The target was a putative pterin-4-alpha-carbinolamine dehydratase from Geodermatophilaceae, or possibly one domain of it, with this sequence: MGAAEVAAALAGLPAWQGDEHGISRSRRFPSMLAAAEAVVEIAAEADEMDHHPDVDLRYRTMHVGLTTHDVGGVTELDLRLAREIDRVLGEDQGPRALDRTDEQRTRARRPPAQPGSGA

The starting design was a helical minibinder of 83 residues: SEEEKLQEEILEKLKEYAEPAFKIIRNLRNGMSIEEAKKQLEELKEEMEKKNEGKSPNSLEVQIGEAVLRALEKVIERREERS

Structure prediction before any mutation:
Amino acid sequence: MGAAEVAAALAGLPAWQGDEHGISRSRRFPSMLAAAEAVVEIAAEADEMDHHPDVDLRYRTMHVGLTTHDVGGVTELDLRLAREIDRVLGEDQGPRALDRTDEQRTRARRPPAQPGSGA
Amino acid sequence: SEEEKLQEEILEKLKEYAEPAFKIIRNLRNGMSIEEAKKQLEELKEEMEKKNEGKSPNSLEVQIGEAVLRALEKVIERREERS
């Protein structure tokens, strides 16, 4: 999708940031187990859609990235999955509000792309 | 470290407990009826109760199993609302 289309879509996704190359959000959880439970729910939605996010879980902080790698940019599938992820994570503030402390250290990318997914 | 060890345990239990639920999700995508998916969800609940018999509610197995079942329930409910 083009930059203007992605920017318009992001207006309806206040927890997400990015551009036509990719969008992302974060959330900090009260425990690592709570974060893992959210990963399960996100993976279930991704499997149902057959479209998967980049997920990086470091202790209690989850960073989620969306792009369609074959296209090299954001697609309608990414936007649909972003809405489902918002249902799982809530519509709280994005990385800017939660990541100030954790972002100072690192946002190391370690996505357990999807637990239990098989071909 | 202690946090890395906990992460590894959680991931191991996720693989063990999530596989049957995600199979149901993929079957739903491939045409399984909602009624059959609900039946299989109830069977999975019973199987997990047996698997976790005698374990503390705070154990990783019980908590992971409940998260897996909750995720499957949500998928089925959203699909049913669209039916």

The site lay mostly on the target's helices. A nonpolar stretch ran from Met32 and Leu33 through Ala36 and Val40 to Ala43 and Ala44, with the strand residues Leu57 and Arg58 and the loop residue Tyr59 near the Met32 end. Much of the remainder was acidic, including Glu37, Glu41, Glu45, Asp47, Glu48, Asp50 and Glu84, although Arg87 added a positive charge.

The binder met this surface with its first and third helices. The first ran from Glu3, against target Tyr59, to Arg26 and Arg29, against target Asp47. The third began its contacts at target Leu33 and went on to present Lys74, Arg78 and Arg79 to the glutamates.

All the structures and outcomes here came from computation, not from experimental measurement. Each trial edited the working design, meaning the best one so far, and was compared with it. Edited residues always belong to the binder.

Trial 1, Ile25Leu, left predicted binding about the same. In the first helix, isoleucine had rested against target Ala44, Asp47 and Glu48. Leucine, which branches farther from the backbone, kept only Ala44, and as the binder shifted, its Leu14 lost touch with target Val40. The contacts that disappeared seemed to be worth little. The working design kept Ile25.

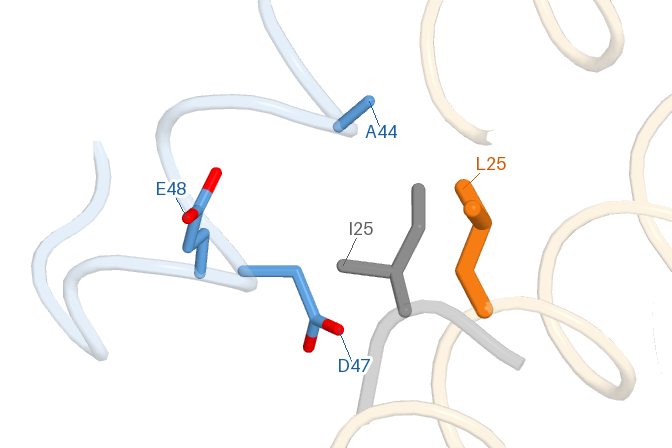
Ile25Leu near target Ala44, Asp47 and Glu48, with the old side chain in gray, the new one in orange and the target's residues in blue. Each close-up shows one of several predicted models, with close polar atoms joined by dashes; some don't hold up in repeat predictions, and the text doesn't count them.

In trial 2, Arg78Asn was predicted to weaken binding. This third-helix arginine had formed salt bridges with target Glu45 and Glu84, despite lying near the like charge of target Arg87. The variant could not be placed reliably on the target, but a short, neutral asparagine presumably could not replace those charge pairs. Arg78 stayed.

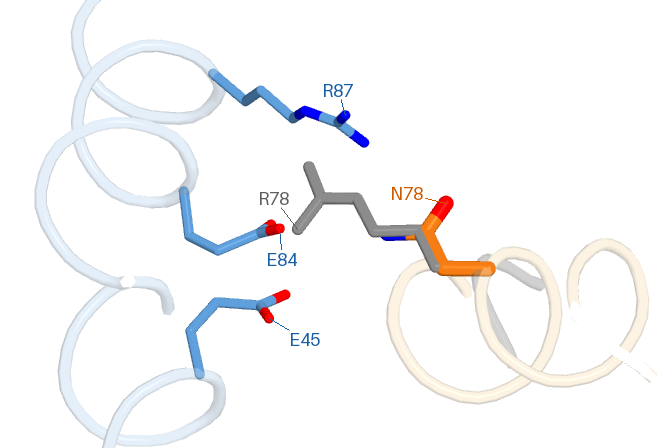
Arg78Asn, laid onto the earlier design's pose, with target Glu45, Glu84 and Arg87.

Arg29Met came out behind in the prediction for trial 3. From the first helix, the arginine had hydrogen-bonded to the backbone of target Asp47 and leaned on Asp50. The new binding arrangement was uncertain. Methionine is long and flexible too, but has neither a charge nor a side-chain hydrogen-bond donor, which probably mattered on this acidic patch. The edit was dropped.

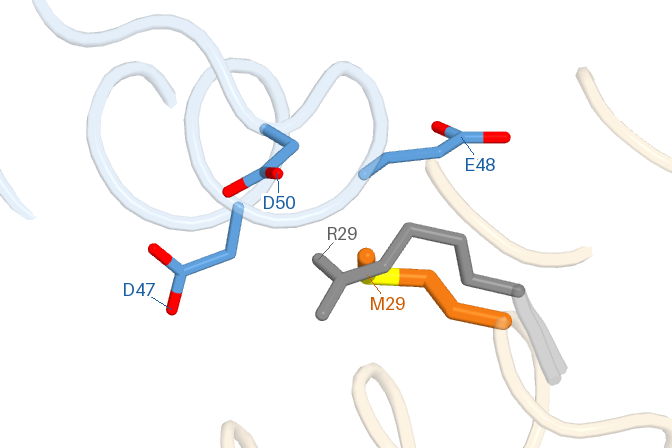
Arg29Met beside target Asp47, Glu48 and Asp50.

Trial 4 introduced Ala67Gln, which was expected to reduce affinity. The alanine, in the third helix, had sat against target Glu37. Where an alanine touches the other protein there is often little spare room, so glutamine may have crowded the interface, though no dependable model of the complex emerged to show it. Ala67 was retained.

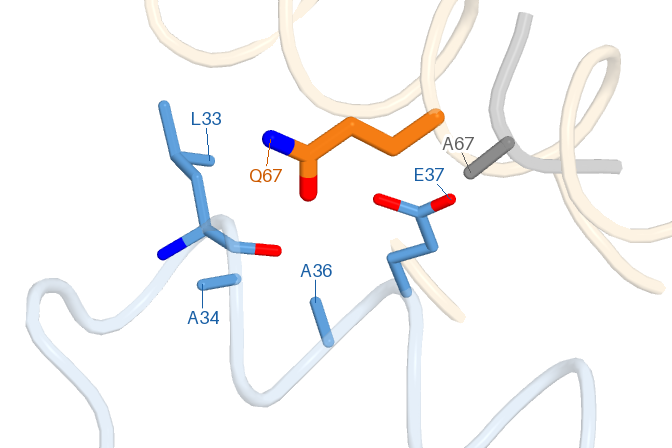
Ala67Gln with target Leu33, Ala36 and Glu37.

With Phe22Leu in trial 5, expected affinity hardly changed. The first-helix phenylalanine had covered target Ala43 and Ala44, whose small side chains leave a shallow, nonpolar surface. Leucine might cover it adequately, but the variant's position on the target was too uncertain to call the residues interchangeable. Phe22 remained.

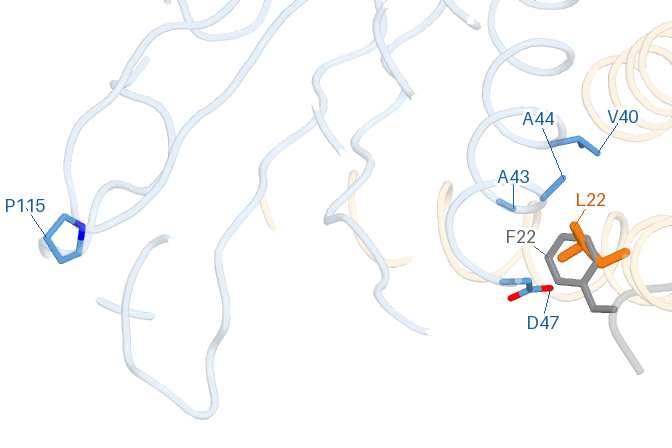
Phe22Leu near target Val40, Ala43, Ala44 and Asp47.

Trial 6 combined Ile25Val with Ala71Tyr, and the pair was predicted to weaken binding. Ile25 had lain against target Ala44, Asp47 and Glu48, and Ala71, in the third helix, against Glu41. Valine could have left a gap, or tyrosine could have been too bulky. With both changed together and no trustworthy picture of the complex, neither could be singled out, and neither was kept.

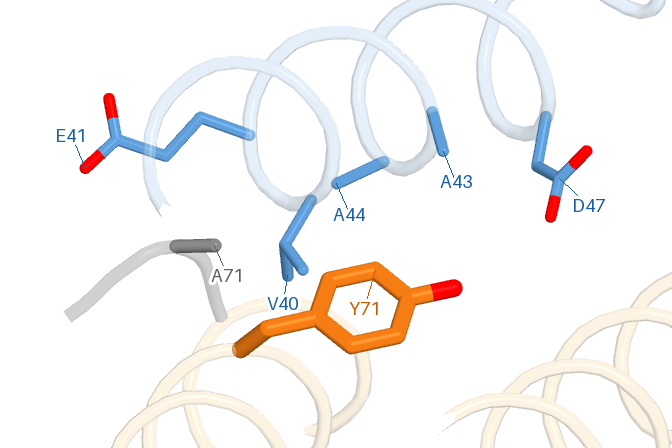
Ala71Tyr with target Val40, Glu41, Ala43, Ala44 and Asp47.

In trial 7, Ile10Phe was predicted to strengthen binding. Isoleucine in the first helix had touched target Met32 and Leu33, and the broader ring kept these while reaching Ala36, plausibly burying more nonpolar surface.

The binder also resettled. Its Gln7 gained a hydrogen bond to the backbone of target Tyr59, while its Ala71 came against target Glu37 and its Lys74 formed a salt bridge there. Binder Leu6, Leu14 and Phe22 lost contact with target Met32, Val40 and Ala44, respectively. The gain may therefore have reflected the whole new fit. Phe10 entered the working design.

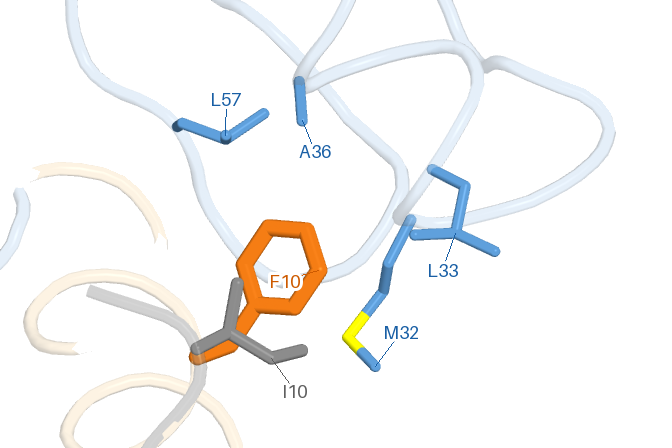
Ile10Phe with target Met32, Leu33, Ala36 and Leu57, the old binder laid onto the new pose.

Gly65Ala, in trial 8, came out level in the prediction. Neither residue made lasting contact with the target from this third-helix position. Elsewhere, binder Arg70 came against target Glu37 and binder Arg29 left target Glu48. Alanine generally suits a helix better than glycine, but no benefit showed, and Gly65 stayed.

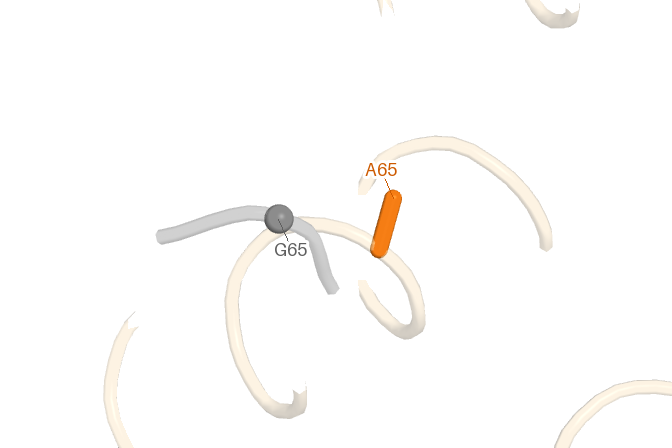
Gly65Ala, with no target residue close enough to be drawn.

Trial 9 made the edit Glu61Asp, which was expected to enhance affinity. It shortened an acidic side chain in the third helix, and neither version engaged the target consistently. The binder shifted, and its Arg29 lost contact with target Glu48. These contacts did not explain the gain, but Asp61 was carried forward.

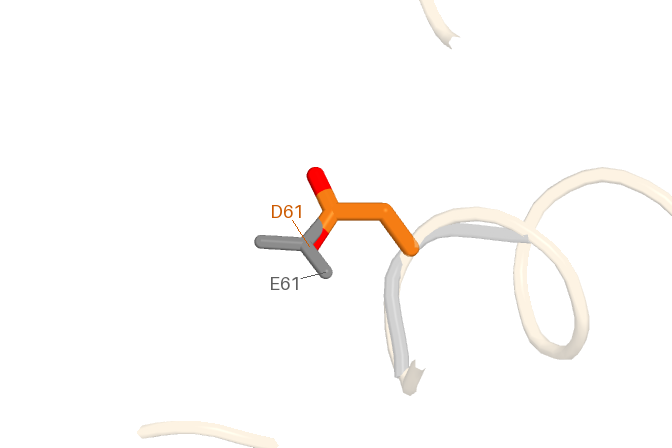
Glu61Asp, with the old binder laid onto the new pose and no target residue near enough to draw.

Arg26Tyr, the edit in trial 10, came out behind in the prediction. This first-helix arginine had begun in a salt bridge with target Asp47, but by now only grazed it. Tyrosine found no regular partner. Because charges attract beyond touching distance, the arginine may still have been helping near the acidic surface. It was left in place.

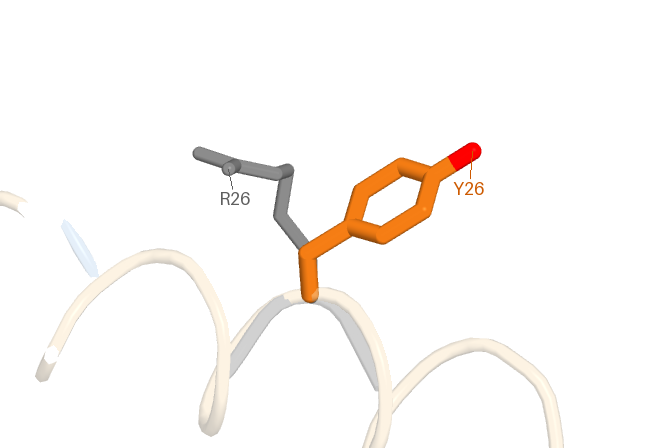
Arg26Tyr, with the old binder laid onto the new pose and no target residue within drawing range.

Trial 11 brought in Gln7Phe, and binding was predicted to strengthen. From the first helix, glutamine had hydrogen-bonded to the backbones of target Leu57 and Tyr59 and rested on Arg58. Phenylalanine gave up the hydrogen bonds but lay against those same residues and Met32 as well. The binder moved, and its Arg29 lost both its packing and its salt bridge with target Asp50.

Burying a ring in this partly nonpolar corner apparently outweighed the polar losses. Hydrogen bonds can be worth less than they look, since the groups involved must first give up bonds to water. The working design took on Phe7.

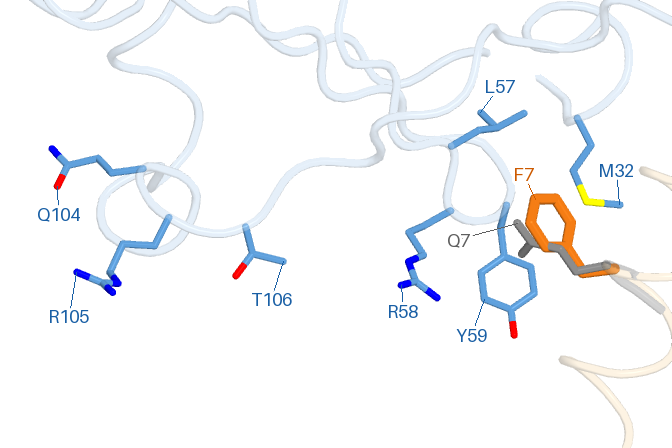
Gln7Phe with target Met32, Leu57, Arg58 and Tyr59.

For Met48Leu in trial 12, the prediction showed no real change in binding. This position was in the binder's second helix, and neither side chain held a contact with the target. Swapping one nonpolar residue for another away from the interface seemed to matter little, and Met48 stayed.

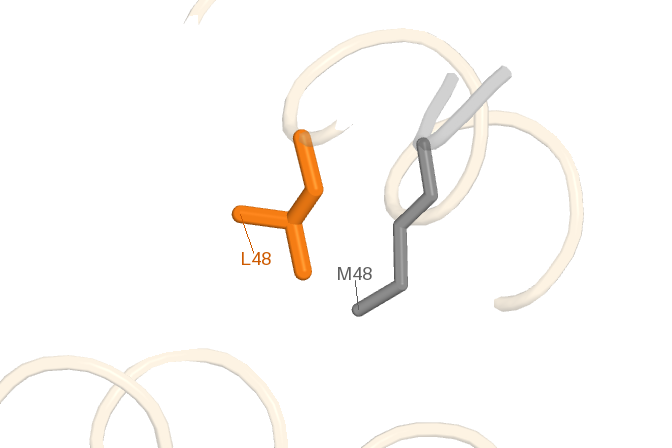
Met48Leu, with no target residue nearby to draw.

In trial 13, Glu3Phe was expected to reduce affinity. Near the start of the first helix, glutamate had lain against target Tyr59. Phenylalanine did the same without reaching anything new, while binder Arg29 regained its salt bridge with target Asp50. The contacts did not account for the decline, though a negative charge is generally favorable at the amino end of a helix. Glu3 was kept.

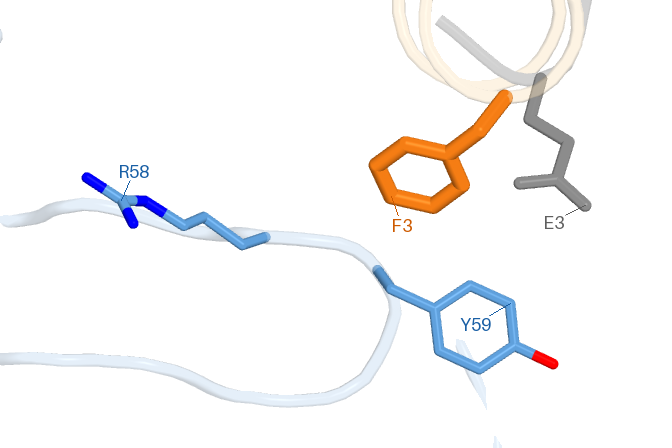
Glu3Phe next to target Arg58 and Tyr59.

Trial 14 paired Leu11Phe with Arg82Glu and came out far behind in the prediction. Leu11, in the first helix, had only brushed target Leu57. Arg82, at the end of the third, had been forming salt bridges with target Glu45 and Glu84, close to Arg87. The variant had no well-defined placement. Putting a negative charge beside those glutamates was a plausible cause, but its effect could not be separated from that of the new ring. Both edits were discarded.

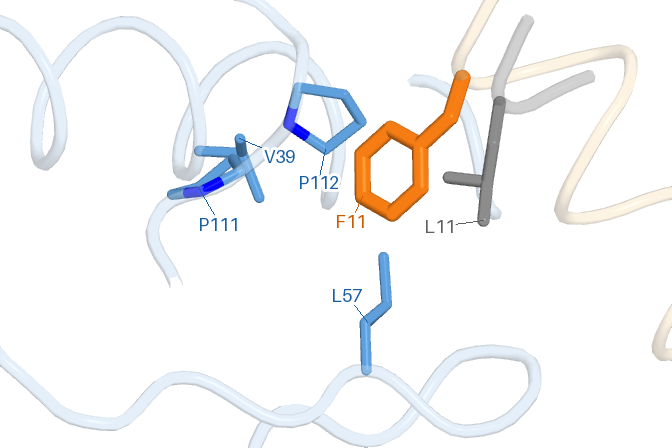
Leu11Phe with target Val39, Leu57, Pro111 and Pro112.

Arg79Gln was predicted to weaken binding in trial 15. The third-helix arginine had made a salt bridge with target Glu48, whereas glutamine scarcely reached that residue. Glutamine is polar but shorter and uncharged, so the lost charge pair was the likely reason. The working design kept Arg79.

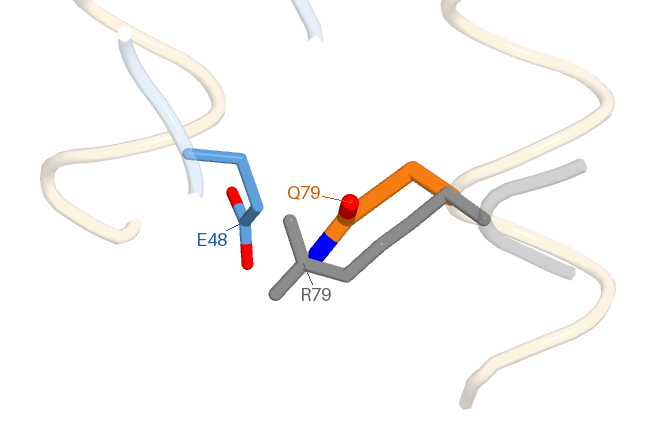
Arg79Gln and target Glu48.

Trial 16 made Pro20Met and Glu46Ala together, and they were expected to enhance affinity greatly. Neither position, in the first and second helices respectively, had persistent target contact before or after. Binder Phe22 lost a contact with target Val40, and binder Arg78 its salt bridge with target Glu45, so the contacts offered no explanation.

Proline disrupts a helix's backbone hydrogen bonding, alanine favors helices, and removing a glutamate could ease repulsion from an acidic target. Any of these might have contributed, and neither edit could be credited alone. Both joined the working design.

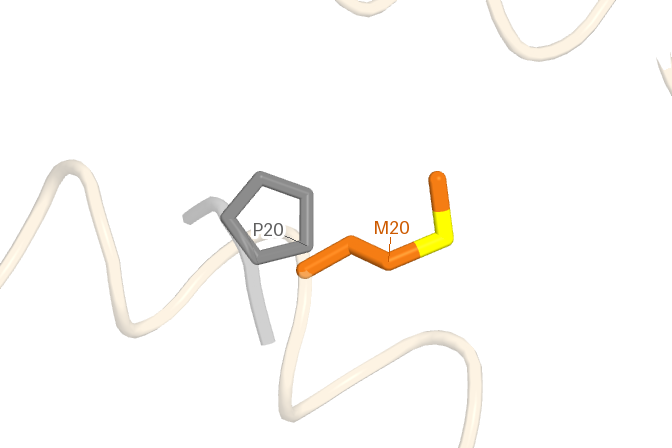
Pro20Met, with no target residue close enough to show.

In trial 17, Glu19Asp made no appreciable difference to predicted binding. Neither side chain settled against the target from this first-helix position, and the charge was preserved, so there was little for the interface to respond to. Glu19 remained.

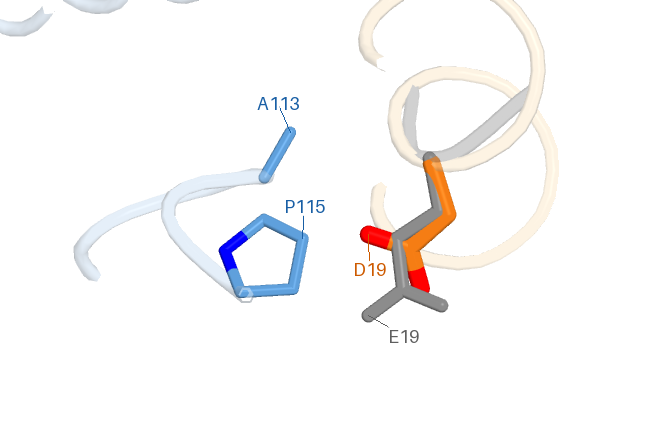
Glu19Asp with target Ala113 and Pro115.

Leu11Tyr came out behind in the prediction for trial 18. Leucine had made only glancing contact with target Leu57, and tyrosine established no stable contact at all. Both variants with a ring here had now fared poorly, suggesting that the position did not suit aromatic bulk, although the phenylalanine had not been tried alone and the contacts revealed no clear cause. Leu11 stayed.

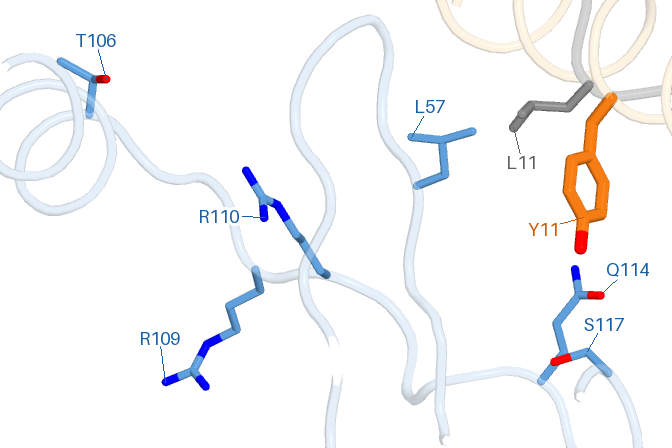
Leu11Tyr with target Leu57, Thr106, Arg109 and Arg110.

Trial 19, Arg79Lys, left expected affinity essentially unchanged. Arginine had been hydrogen-bonding to the backbone of target Ala44 as well as lying against Glu48 in a salt bridge. Lysine kept only the salt bridge. Set beside the glutamine result, this suggested that a positive charge reaching Glu48 was what counted. Arg79 was retained.

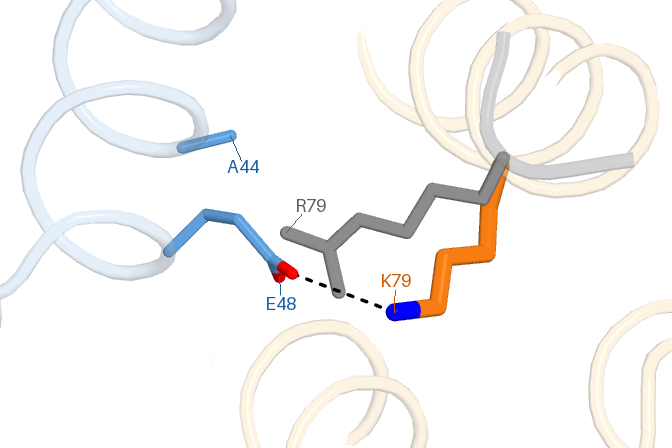
Arg79Lys with target Ala44 and Glu48.

The best design overall was the one from trial 16, carrying Gln7Phe, Ile10Phe, Pro20Met, Glu46Ala and Glu61Asp. It came out far ahead of the starting design in the prediction, with a confidently modelled interface. Its sequence was: SEEEKLFEEFLEKLKEYAEMAFKIIRNLRNGMSIEEAKKQLEELKAEMEKKNEGKSPNSLDVQIGEAVLRALEKVIERREERS

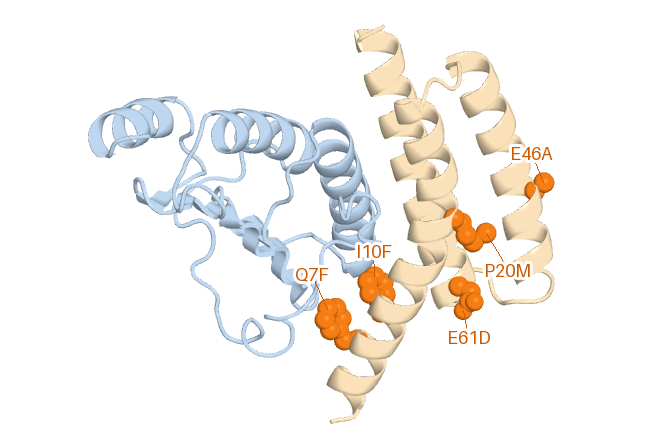
The whole final complex, with the target in pale blue, the binder in pale orange and the side chains that differ from the start as orange spheres.

At the nonpolar end of this target, the predictions favored aromatic side chains at binder positions 7 and 10, covering target Met32, Leu33 and Ala36 and the segment from Leu57 to Tyr59. Along the middle, they were compatible with nonpolar residues at binder positions 14, 22, 25 and 75, over target Ala36, Ala43 and Ala44, and with small alanines at 67 and 71.

On the acidic surface, they favored long, positively charged side chains: binder Arg29 at target Asp47, Arg78 at Glu84, and arginine or lysine at position 79 for Glu48, with Arg26 worth keeping too. Binder Arg70 and Lys74 paired with target Glu37, Lys74 also with Glu41, and Arg82 with Glu45 and Glu84, though none of these was edited alone. Away from the interface, the predictions favored Asp61 and the combination of Met20 with Ala46, for reasons the contacts did not reveal.

The changes they disfavored were neutral replacements for the arginines at binder positions 26, 29, 78 and 79, glutamine at 67, and rings at 3 and 11. With less certainty, they also argued against bulk at 71 and a negative charge at 82.